# Interface replacements in a minibinder against a GNAT family acetyltransferase

The target was an acetyltransferase (GNAT) family protein from Pseudomonadaceae.

Target sequence: MTVVYRQAGLADLEVLTGFNAGLQRDQGSPQPLAEAALRQRLADWLSKGDYQAILAERDGRPVGYALYRLEDERIFLRHLYVVPGARRQGLGRAFYRHLQDEVWPAGWPVQLNVLAANSRGQAFWAAMGFETYCLTLRQAR

Starting binder sequence: MRLERFKAALDEAAAAHPGVARLLFLHARDYIERRGEENYSPEEVEAVLRKFFSPRLRRRYRRALERVLGA

Modelled complex:
């Protein structure tokens, strides 16, 4: 199965919103946003040019997305999501490697956040060679 | 070359490369915009391009990068 990667834009907003909702569920977000709010945030991010979105497609069907931005000579990866069926086929690793090899500036460090409750995400990124950079702490009031 | 010519060359390269390759050219363009340098020597143009294009990517996009260098 051949996976094709392409830039996504506002025309892809419905697909991206559905994937973002899936990511939010899978990572165990403590304060999940309603789907309409996810859609609006994605629309704002894309229209302002603050973030770039990449879709992964298999047989013409979207199977995942990435959302990233470039900062002072580093890359912030805000989202990487692959549908459950494609994860078991190693698409998450393949997608990240594609970003490194074909999309991102060569040799720039990559930074991301992973929720404390998202143990699968933490294990995935540790296996990819990521190390803890900092911890974000919060107190429920 | 002047910043505006460098930017224009990167925009032209981006327009000529649909898909994800386009992003490399636009990222380089955004980088020089934020940097604030008004003039680039040939060596400085090449240094910027090497920040964004690995040796493999420089081979793949050789013609486009040569056009940017020669703008």
């Amino acid at each position: 199965m051949t996976v094709v990667y392409r830039q996504a834009g506002l025309a892809d907003l419905e697909v991206l919103t559905g994937f973002n909702a899936g990511l939010q569920r899978d990572q165990g977000s403590p304060q999940p946003l309603a789907e309409a709010a996810l859609r609006q945030r994605l629309a704002d991010w894309l229209s302002k040019g603050d973030y770039q979105a990449i879709l992964a497609e298999r047989d013409g069907r979207p199977v995942g997305y990435a959302l990233y931005r470039l900062e002072d000579e580093r890359i912030f990866l805000r989202h990487l999501y692959v549908v459950p069926g494609a994860r078991r086929q190693g698409l998450g690793r393949a997608f990240y490697r594609h970003l490194q090899d074909e999309v991102w500036p060569a040799g720039w460090p990559v930074q991301l956040n992973v929720l404390a409750a998202n143990s699968r995400g933490q294990a995935f990124w540790a296996a990819m060679g990521f190390e803890t950079y900092c911890l974000t702490l919060r107190q429920a009031r | 070359m002047r910043l505006e010519r460098f930017k224009a060359a990167l925009d032209e390269a981006a327009a000529a490369h649909p898909g994800v390759a386009r992003l490399l050219f636009l990222h380089a363009r955004d980088y020089i915009e934020r940097r604030g340098e008004e003039n680039y020597s040939p060596e400085e143009v090449e240094a910027v391009l090497r920040k964004f294009f690995s040796p493999r990517l420089r081979r793949r996009y050789r013609r486009a990068l040569e056009r940017v260098l020669g703008a």

All structures and outcomes described here were computed, and none was measured in an experiment.

## 1. V20T and F52V

With V20T and F52V, predicted binding was stronger than for the starting design. In binder helix 2, T20 kept valine's packing against target Y5, R6, I54 and V103, as suits a side chain of similar shape. In helix 3, the smaller V52 still touched target P105, lost W108 and formed a backbone hydrogen bond with A106. Binder L23 also reached target V103, and binder H27 reached target P105. Neither replacement could be credited alone, and both entered the running best.

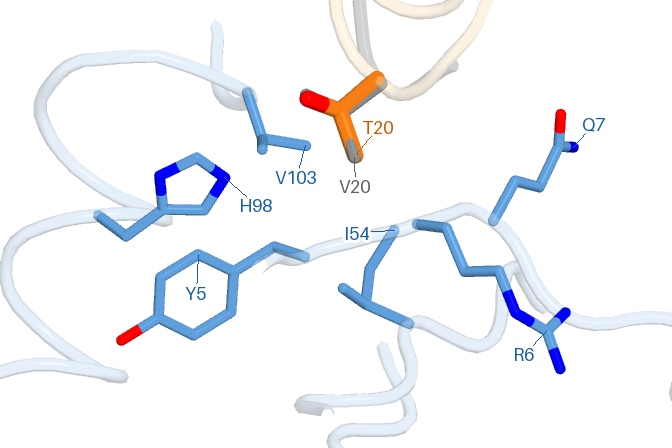
V20T, with the old side chain in gray, the new one in orange, and target Y5, R6, I54, H98 and V103 in blue. The close-ups each come from a single predicted structure, whose polar contacts are dashed; some don't hold up in repeat predictions, and the text doesn't count them.

## 2. L23D and V52I

L23D with V52I made the modelled interaction much weaker, and both were dropped. Binder L23 had rested against target Q7, Q52 and V103, and binder V52 against target P105. The mutant could not be placed reliably, so its contacts were unknown. Partly burying a charged aspartate where leucine had packed was one plausible cost.

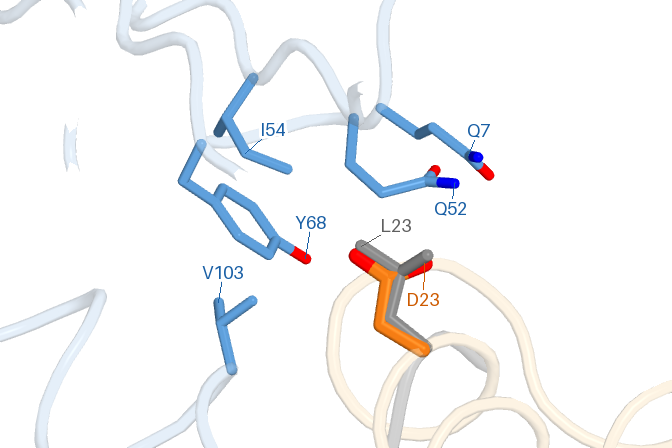
L23D laid onto the earlier design's pose, near target Q7, Q52 and V103.

## 3. Y31H and K51R

The mutant carrying Y31H and K51R had far weaker predicted binding and was discarded. In the running best, binder Y31 hydrogen-bonded to target E73, binder K51 formed a salt bridge with the same glutamate, and both contacted target W108. No dependable complex emerged for the mutant. Arginine preserved the positive charge, so side-chain shape or reach may have mattered at either position.

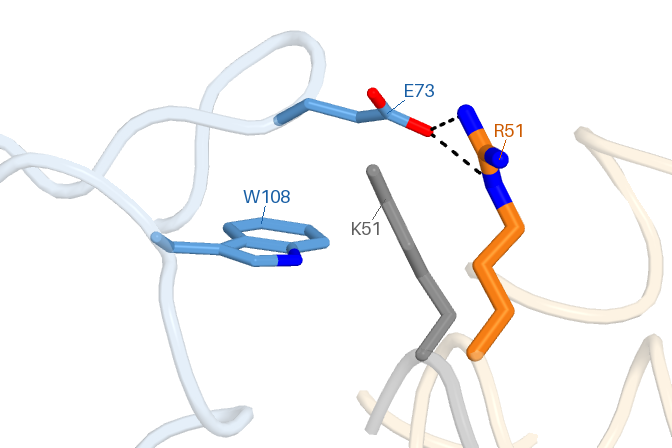
K51R beside target E73 and W108.

## 4. K51F and L57F

After K51F and L57F, predicted binding was much weaker, and the running best stood. Phenylalanine at binder position 51 could not replace lysine's salt bridge to target E73, while binder L57, in helix 4, had only grazed target D101 and E102. Rigid rings may have fitted poorly beside these acidic residues, but the mutant's placement was too uncertain to tell.

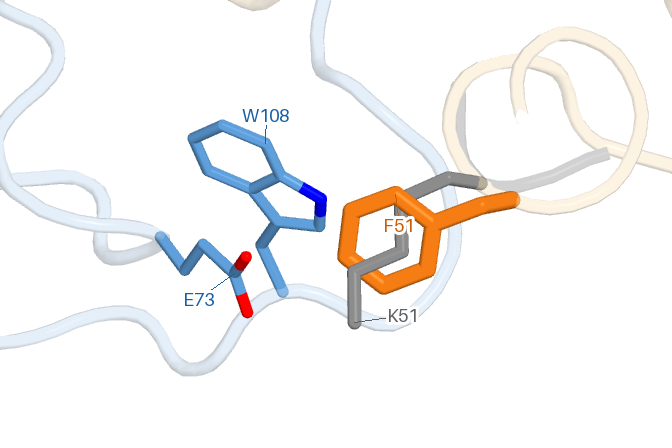
K51F superimposed on the earlier design's pose, with target E73 and W108.

## 5. K51R and Y61H

Pairing K51R with Y61H weakened the modelled interaction greatly, so neither was kept. The mutant found no well-defined binding position. Binder Y61, in helix 4, had made no lasting target contact, which cast suspicion on the arginine near target E73 and W108, shared with mutant 3. An effect of Y61H on the binder's own fold remained possible.

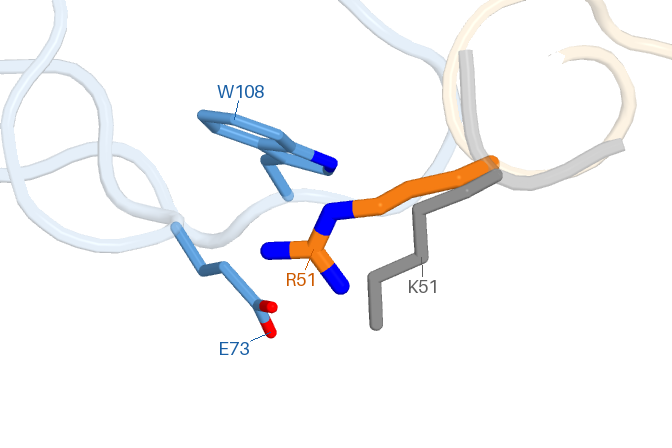
K51R laid onto the earlier design's pose, next to target E73 and W108.

## 6. H27I and S54I

H27I and S54I gave much weaker predicted binding and were set aside. Binder H27, in helix 2, had hydrogen-bonded to target Y68 and packed against Y68, L70 and P105, whereas binder loop residue S54 only brushed target A106. With no reliable structure for the mutant, isoleucine's inability to make that hydrogen bond was only a possible explanation.

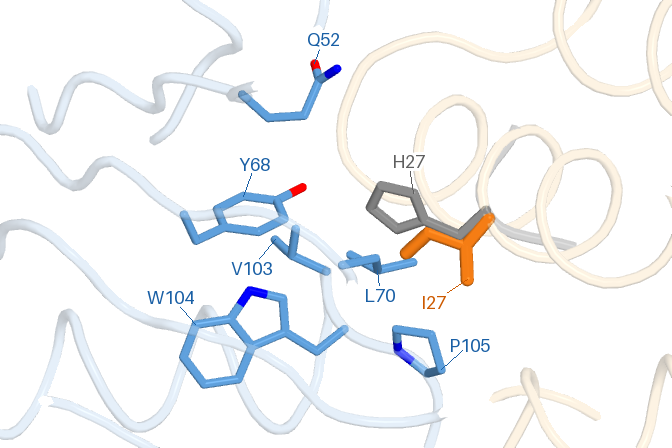
H27I overlaid on the earlier design's pose, among target Y68, L70 and P105.

## 7. L23Y, K51A and V52I

When L23Y, K51A and V52I were combined, the modelled interaction got far weaker, and none was retained. The new contacts could not be established. Tyrosine may have been too bulky where binder L23 had met target Q7, Q52 and V103, and alanine removed the charge that had paired with target E73. V52I, beside target P105, again could not be judged separately.

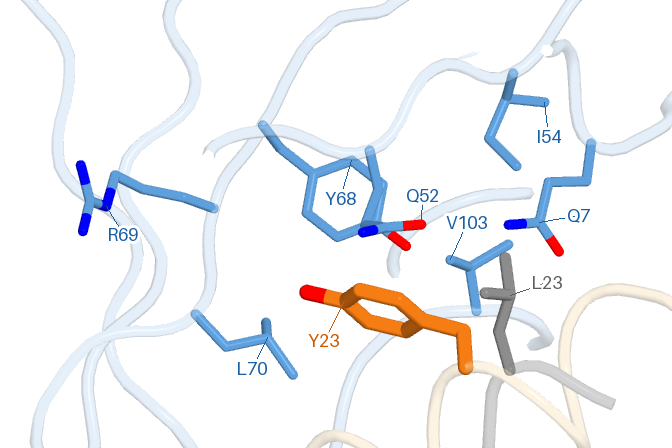
L23Y with target Q7, Q52, I54, Y68 and V103.

## 8. F53R and S54G

Predicted binding was much weaker with F53R and S54G, leaving the running best unchanged. The mutant had no convincing bound arrangement. Both binder loop residues had made only glancing contact with target A106, so the contacts did not explain the loss. Removing an aromatic ring and adding a flexible glycine might have unsettled the loop.

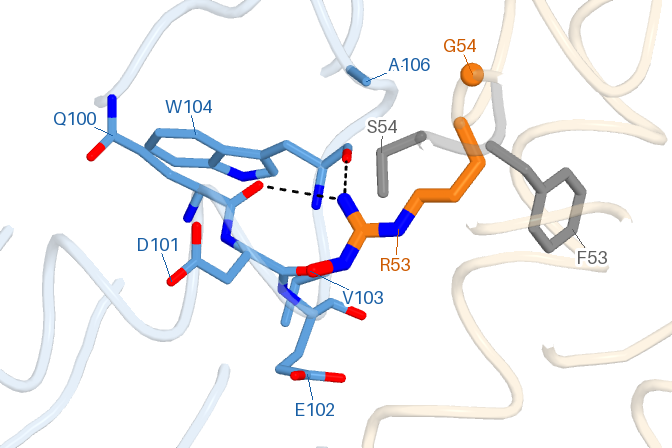
F53R and S54G near target D101, E102, W104 and A106.

## 9. K51M, V52F and F53W

With K51M, V52F and F53W, the modelled interaction got stronger, and this mutant became the running best. Binder M51 gave up the salt bridge to target E73, but packed against target W108 and made a backbone hydrogen bond with A106. The restored binder F52 regained target W108 while keeping P105 and its own backbone bond to A106. Binder W53, like the phenylalanine before it, scarcely met target A106.

Elsewhere, binder L24 shifted from target E102 to W104 and P105, and binder L57 settled against target E102. Binder L23 lost target Q52, and binder H27 lost target P105. Nonpolar packing around target W108 may have outweighed these losses, though no single replacement was isolated.

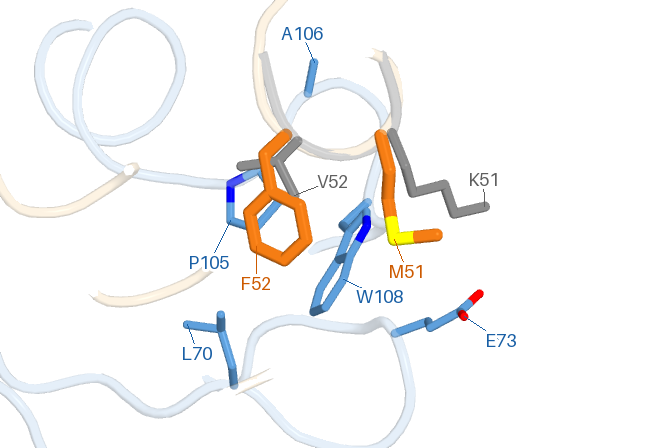
V52F and K51M with target E73, P105, A106 and W108.

## 10. T20D and Y31W

T20D together with Y31W left predicted binding far weaker, and the pair was rejected. Binder T20 had been nestled against target Y5, R6, I54 and V103, with a hydrogen bond to H98. Binder Y31 had bonded to target E73 and leaned on W108. The mutant's position was unresolved. Aspartate may have been costly to bury, and tryptophan lacked the hydroxyl that tyrosine could offer the glutamate.

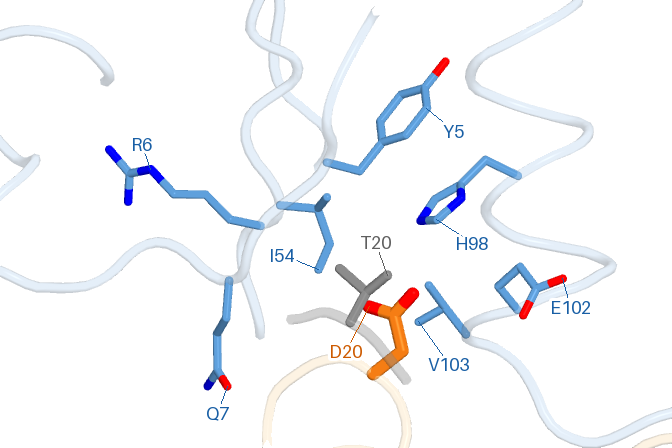
T20D among target Y5, R6, I54, H98 and V103.

## 11. T20V, L24M and L57M

The modelled interaction became much weaker with T20V, L24M and L57M, and none went forward. Binder V20 kept target R6 and V103 but lost Y5, I54 and the hydrogen bond to H98. The methionines kept the leucines' partners: target V103, W104 and P105 for binder position 24, and target E102 for position 57. Binder L23 also lost target V103, and binder R56 lost its bond to the target D101 backbone. The pattern suggested a role for threonine's hydroxyl, although the longer methionines could also have displaced the helices.

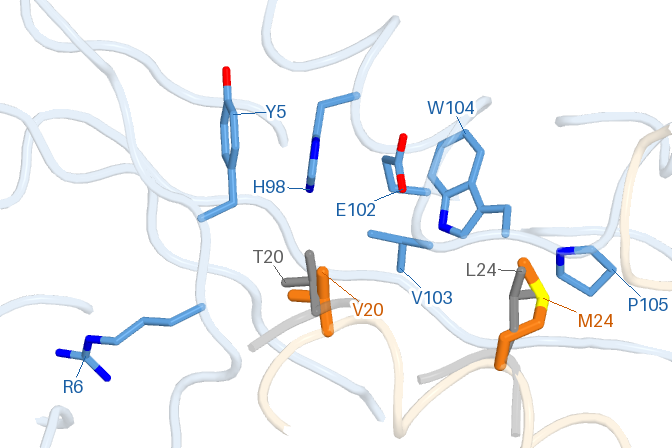
T20V and L24M with target Y5, R6, H98, V103, W104 and P105.

## 12. L57P and R60Q

L57P and R60Q weakened predicted binding and were not adopted. Binder P57 lost leucine's packing against target E102, and Q60 only skimmed that glutamate where arginine had formed a salt bridge. Binder R58 took up a bridge to target E102, and binder M51 gained contacts with target E73 and W108. However, binder T20 and L24 both left target V103, and binder Y31 left target W108. Proline may have distorted helix 4, adding to any cost of the missing charge.

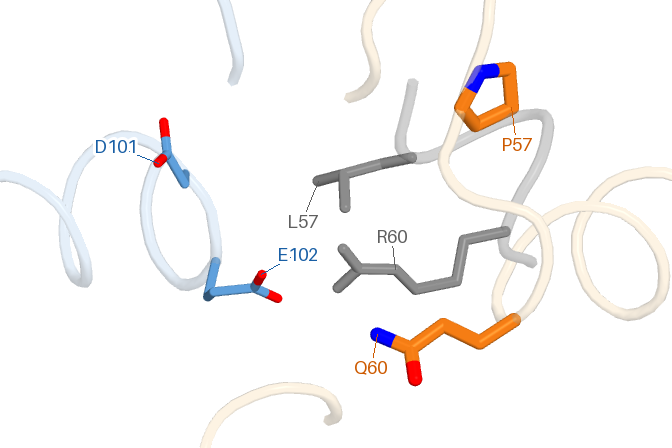
R60Q and L57P beside target D101 and E102.

## 13. Y31L and R60E

Under Y31L and R60E, the modelled interaction was far weaker, so the running best was retained. No trustworthy complex was obtained. Leucine could not reproduce the hydrogen bond from binder Y31 to target E73, and glutamate at binder position 60 probably turned attraction to target E102 into repulsion.

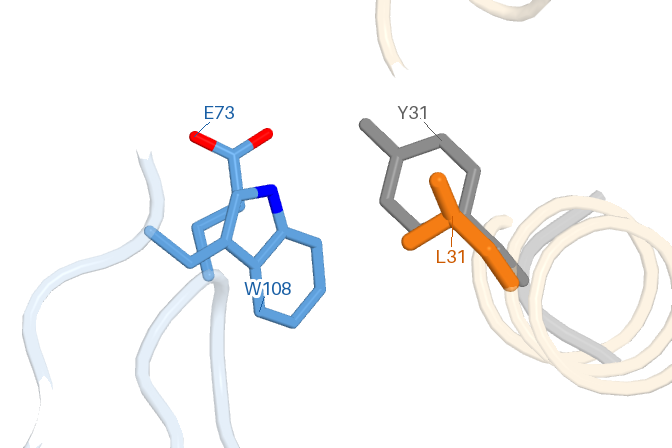
Y31L next to target E73 and W108.

## 14. Y31R and W53F

Y31R with W53F produced much weaker predicted binding, and both were abandoned. The mutant's binding geometry remained uncertain. Arginine could in principle pair with target E73, but perhaps could not match the way binder Y31 combined that contact with ring packing against target W108. Binder W53 had hardly touched target A106, so its contacts did not reveal what the reversion contributed.

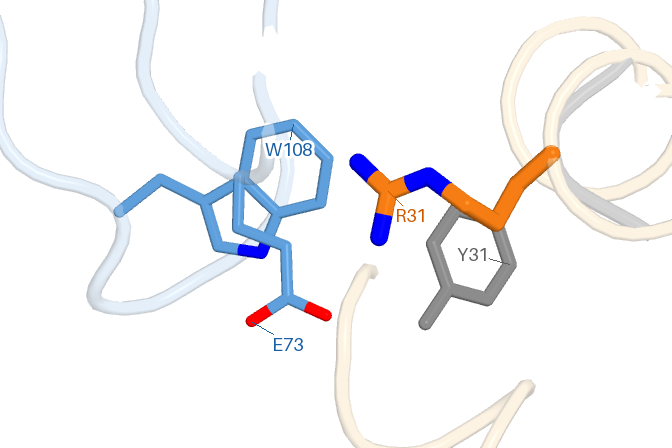
Y31R laid onto the earlier design's pose, with target E73 and W108.

## 15. L24S and L57Q

L24S and L57Q made predicted binding stronger, and both joined the running best. Binder S24 kept target V103 but no longer reached W104 or P105. Binder Q57 exchanged leucine's packing against target E102 for a hydrogen bond to the D101 backbone.

Binder T20 traded target V103 for a hydrogen bond to E102, binder L23 gained target I54, and binder H27 gained target V103. Hydrogen bonds from binder M51 and R56 to the backbones of target A106 and D101, respectively, disappeared. The small serine may have let helix 2 settle differently, and glutamine may have suited its polar surroundings, but their effects were not separated.

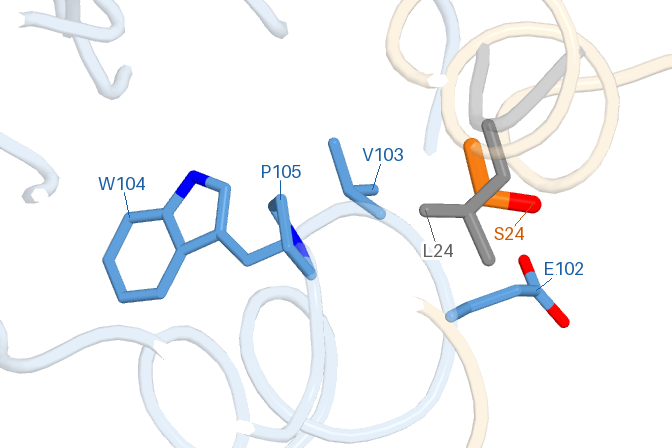
L24S facing target E102, V103, W104 and P105.

## 16. L23S, S24M and Q57L

With L23S, S24M and Q57L, the modelled interaction got much weaker, and all were discarded. The mutant could not be positioned with confidence. Serine probably offered too little surface to replace binder L23 against target Q7, I54 and V103. Methionine put bulk back beside target V103, and leucine lacked the amide that had bonded to the target D101 backbone.

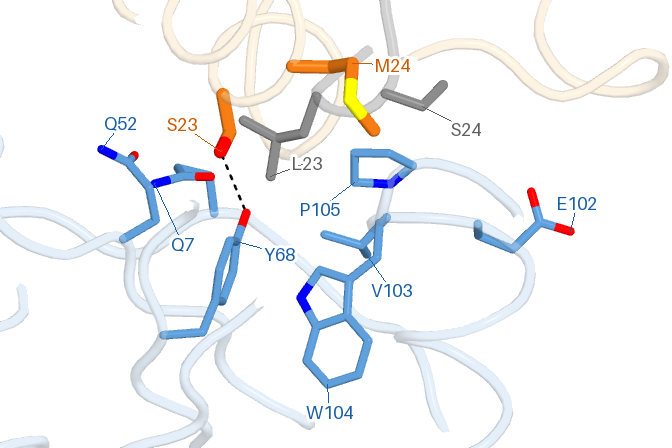
L23S and S24M with target Q7, Q52, V103, W104 and P105.

## 17. S54G and R56Y

Predicted binding was weaker after S54G and R56Y, and neither was carried forward. Binder G54, like serine, only grazed target A106. Binder R56 had formed a salt bridge with target D101, whereas Y56 found no stable partner. Binder R60 moved its bridge from target D101 to E102, and binder Y61 gained a hydrogen bond to that glutamate as binder T20 lost one. Losing the charge pairing at target D101 was a likely cost, though a looser loop could have contributed.

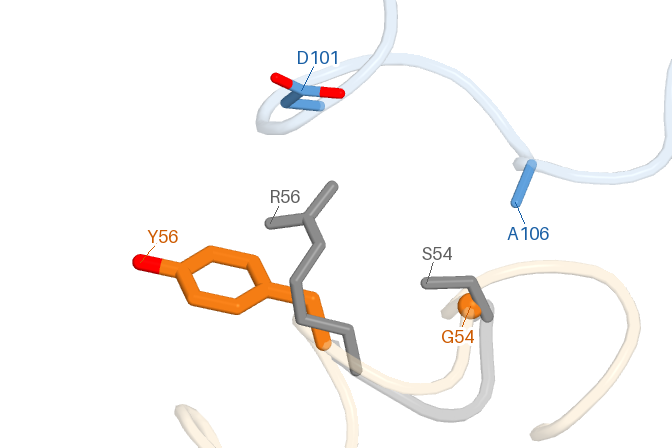
S54G and R56Y near target D101 and A106.

## The overall best design

Mutant 15 was the overall best, with much stronger predicted binding than the start and a confidently modelled interface. It carried V20T, L24S, K51M, F53W and L57Q, with position 52 back at its original phenylalanine.

Final binder sequence: MRLERFKAALDEAAAAHPGTARLSFLHARDYIERRGEENYSPEEVEAVLRMFWSPRQRRRYRRALERVLGA

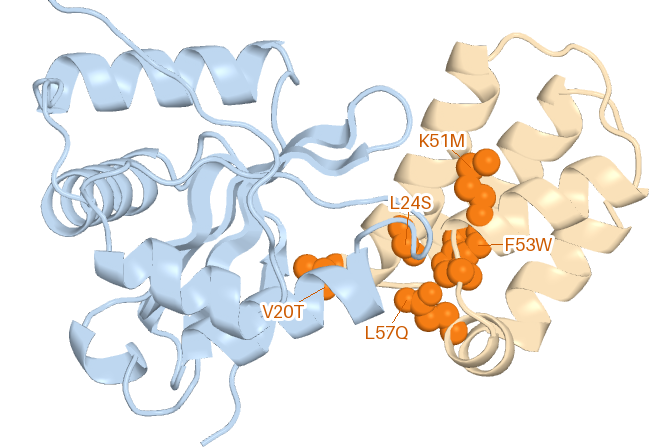
The whole final complex, with the target in pale blue, the binder in pale orange and side chains that differ from the start as orange spheres.

## What the predictions favored

On binder helix 2, the predictions favored close packing combined with hydrogen bonds. Threonine at 20 packed against target Y5, R6 and I54 while bonding to H98 and E102. Leucine at 23 covered target Q7, I54 and V103, and a small serine sufficed at 24. Polar rings suited positions 27 and 31, with histidine bonding to target Y68 and tyrosine spanning target E73 and W108. Binder R35 added a salt bridge to target E73.

On helix 3, they favored flexible, nonpolar methionine at 51 and aromatic phenylalanine at 52 against target W108, supported by backbone bonds to target G107 and A106. On helix 4, they favored arginines at 56 and 60 and glutamine at 57, facing the acidic target patch of D101 and E102.

The predictions disfavored mutants with acidic residues at binder positions 20, 23 or 60, methionine at 24, glycine at 54, proline at 57, or arginine, phenylalanine or alanine at 51. The same held for every tested replacement of binder L23, H27, Y31, R56 or R60. Because replacements always came in groups, these preferences were inferred from combinations.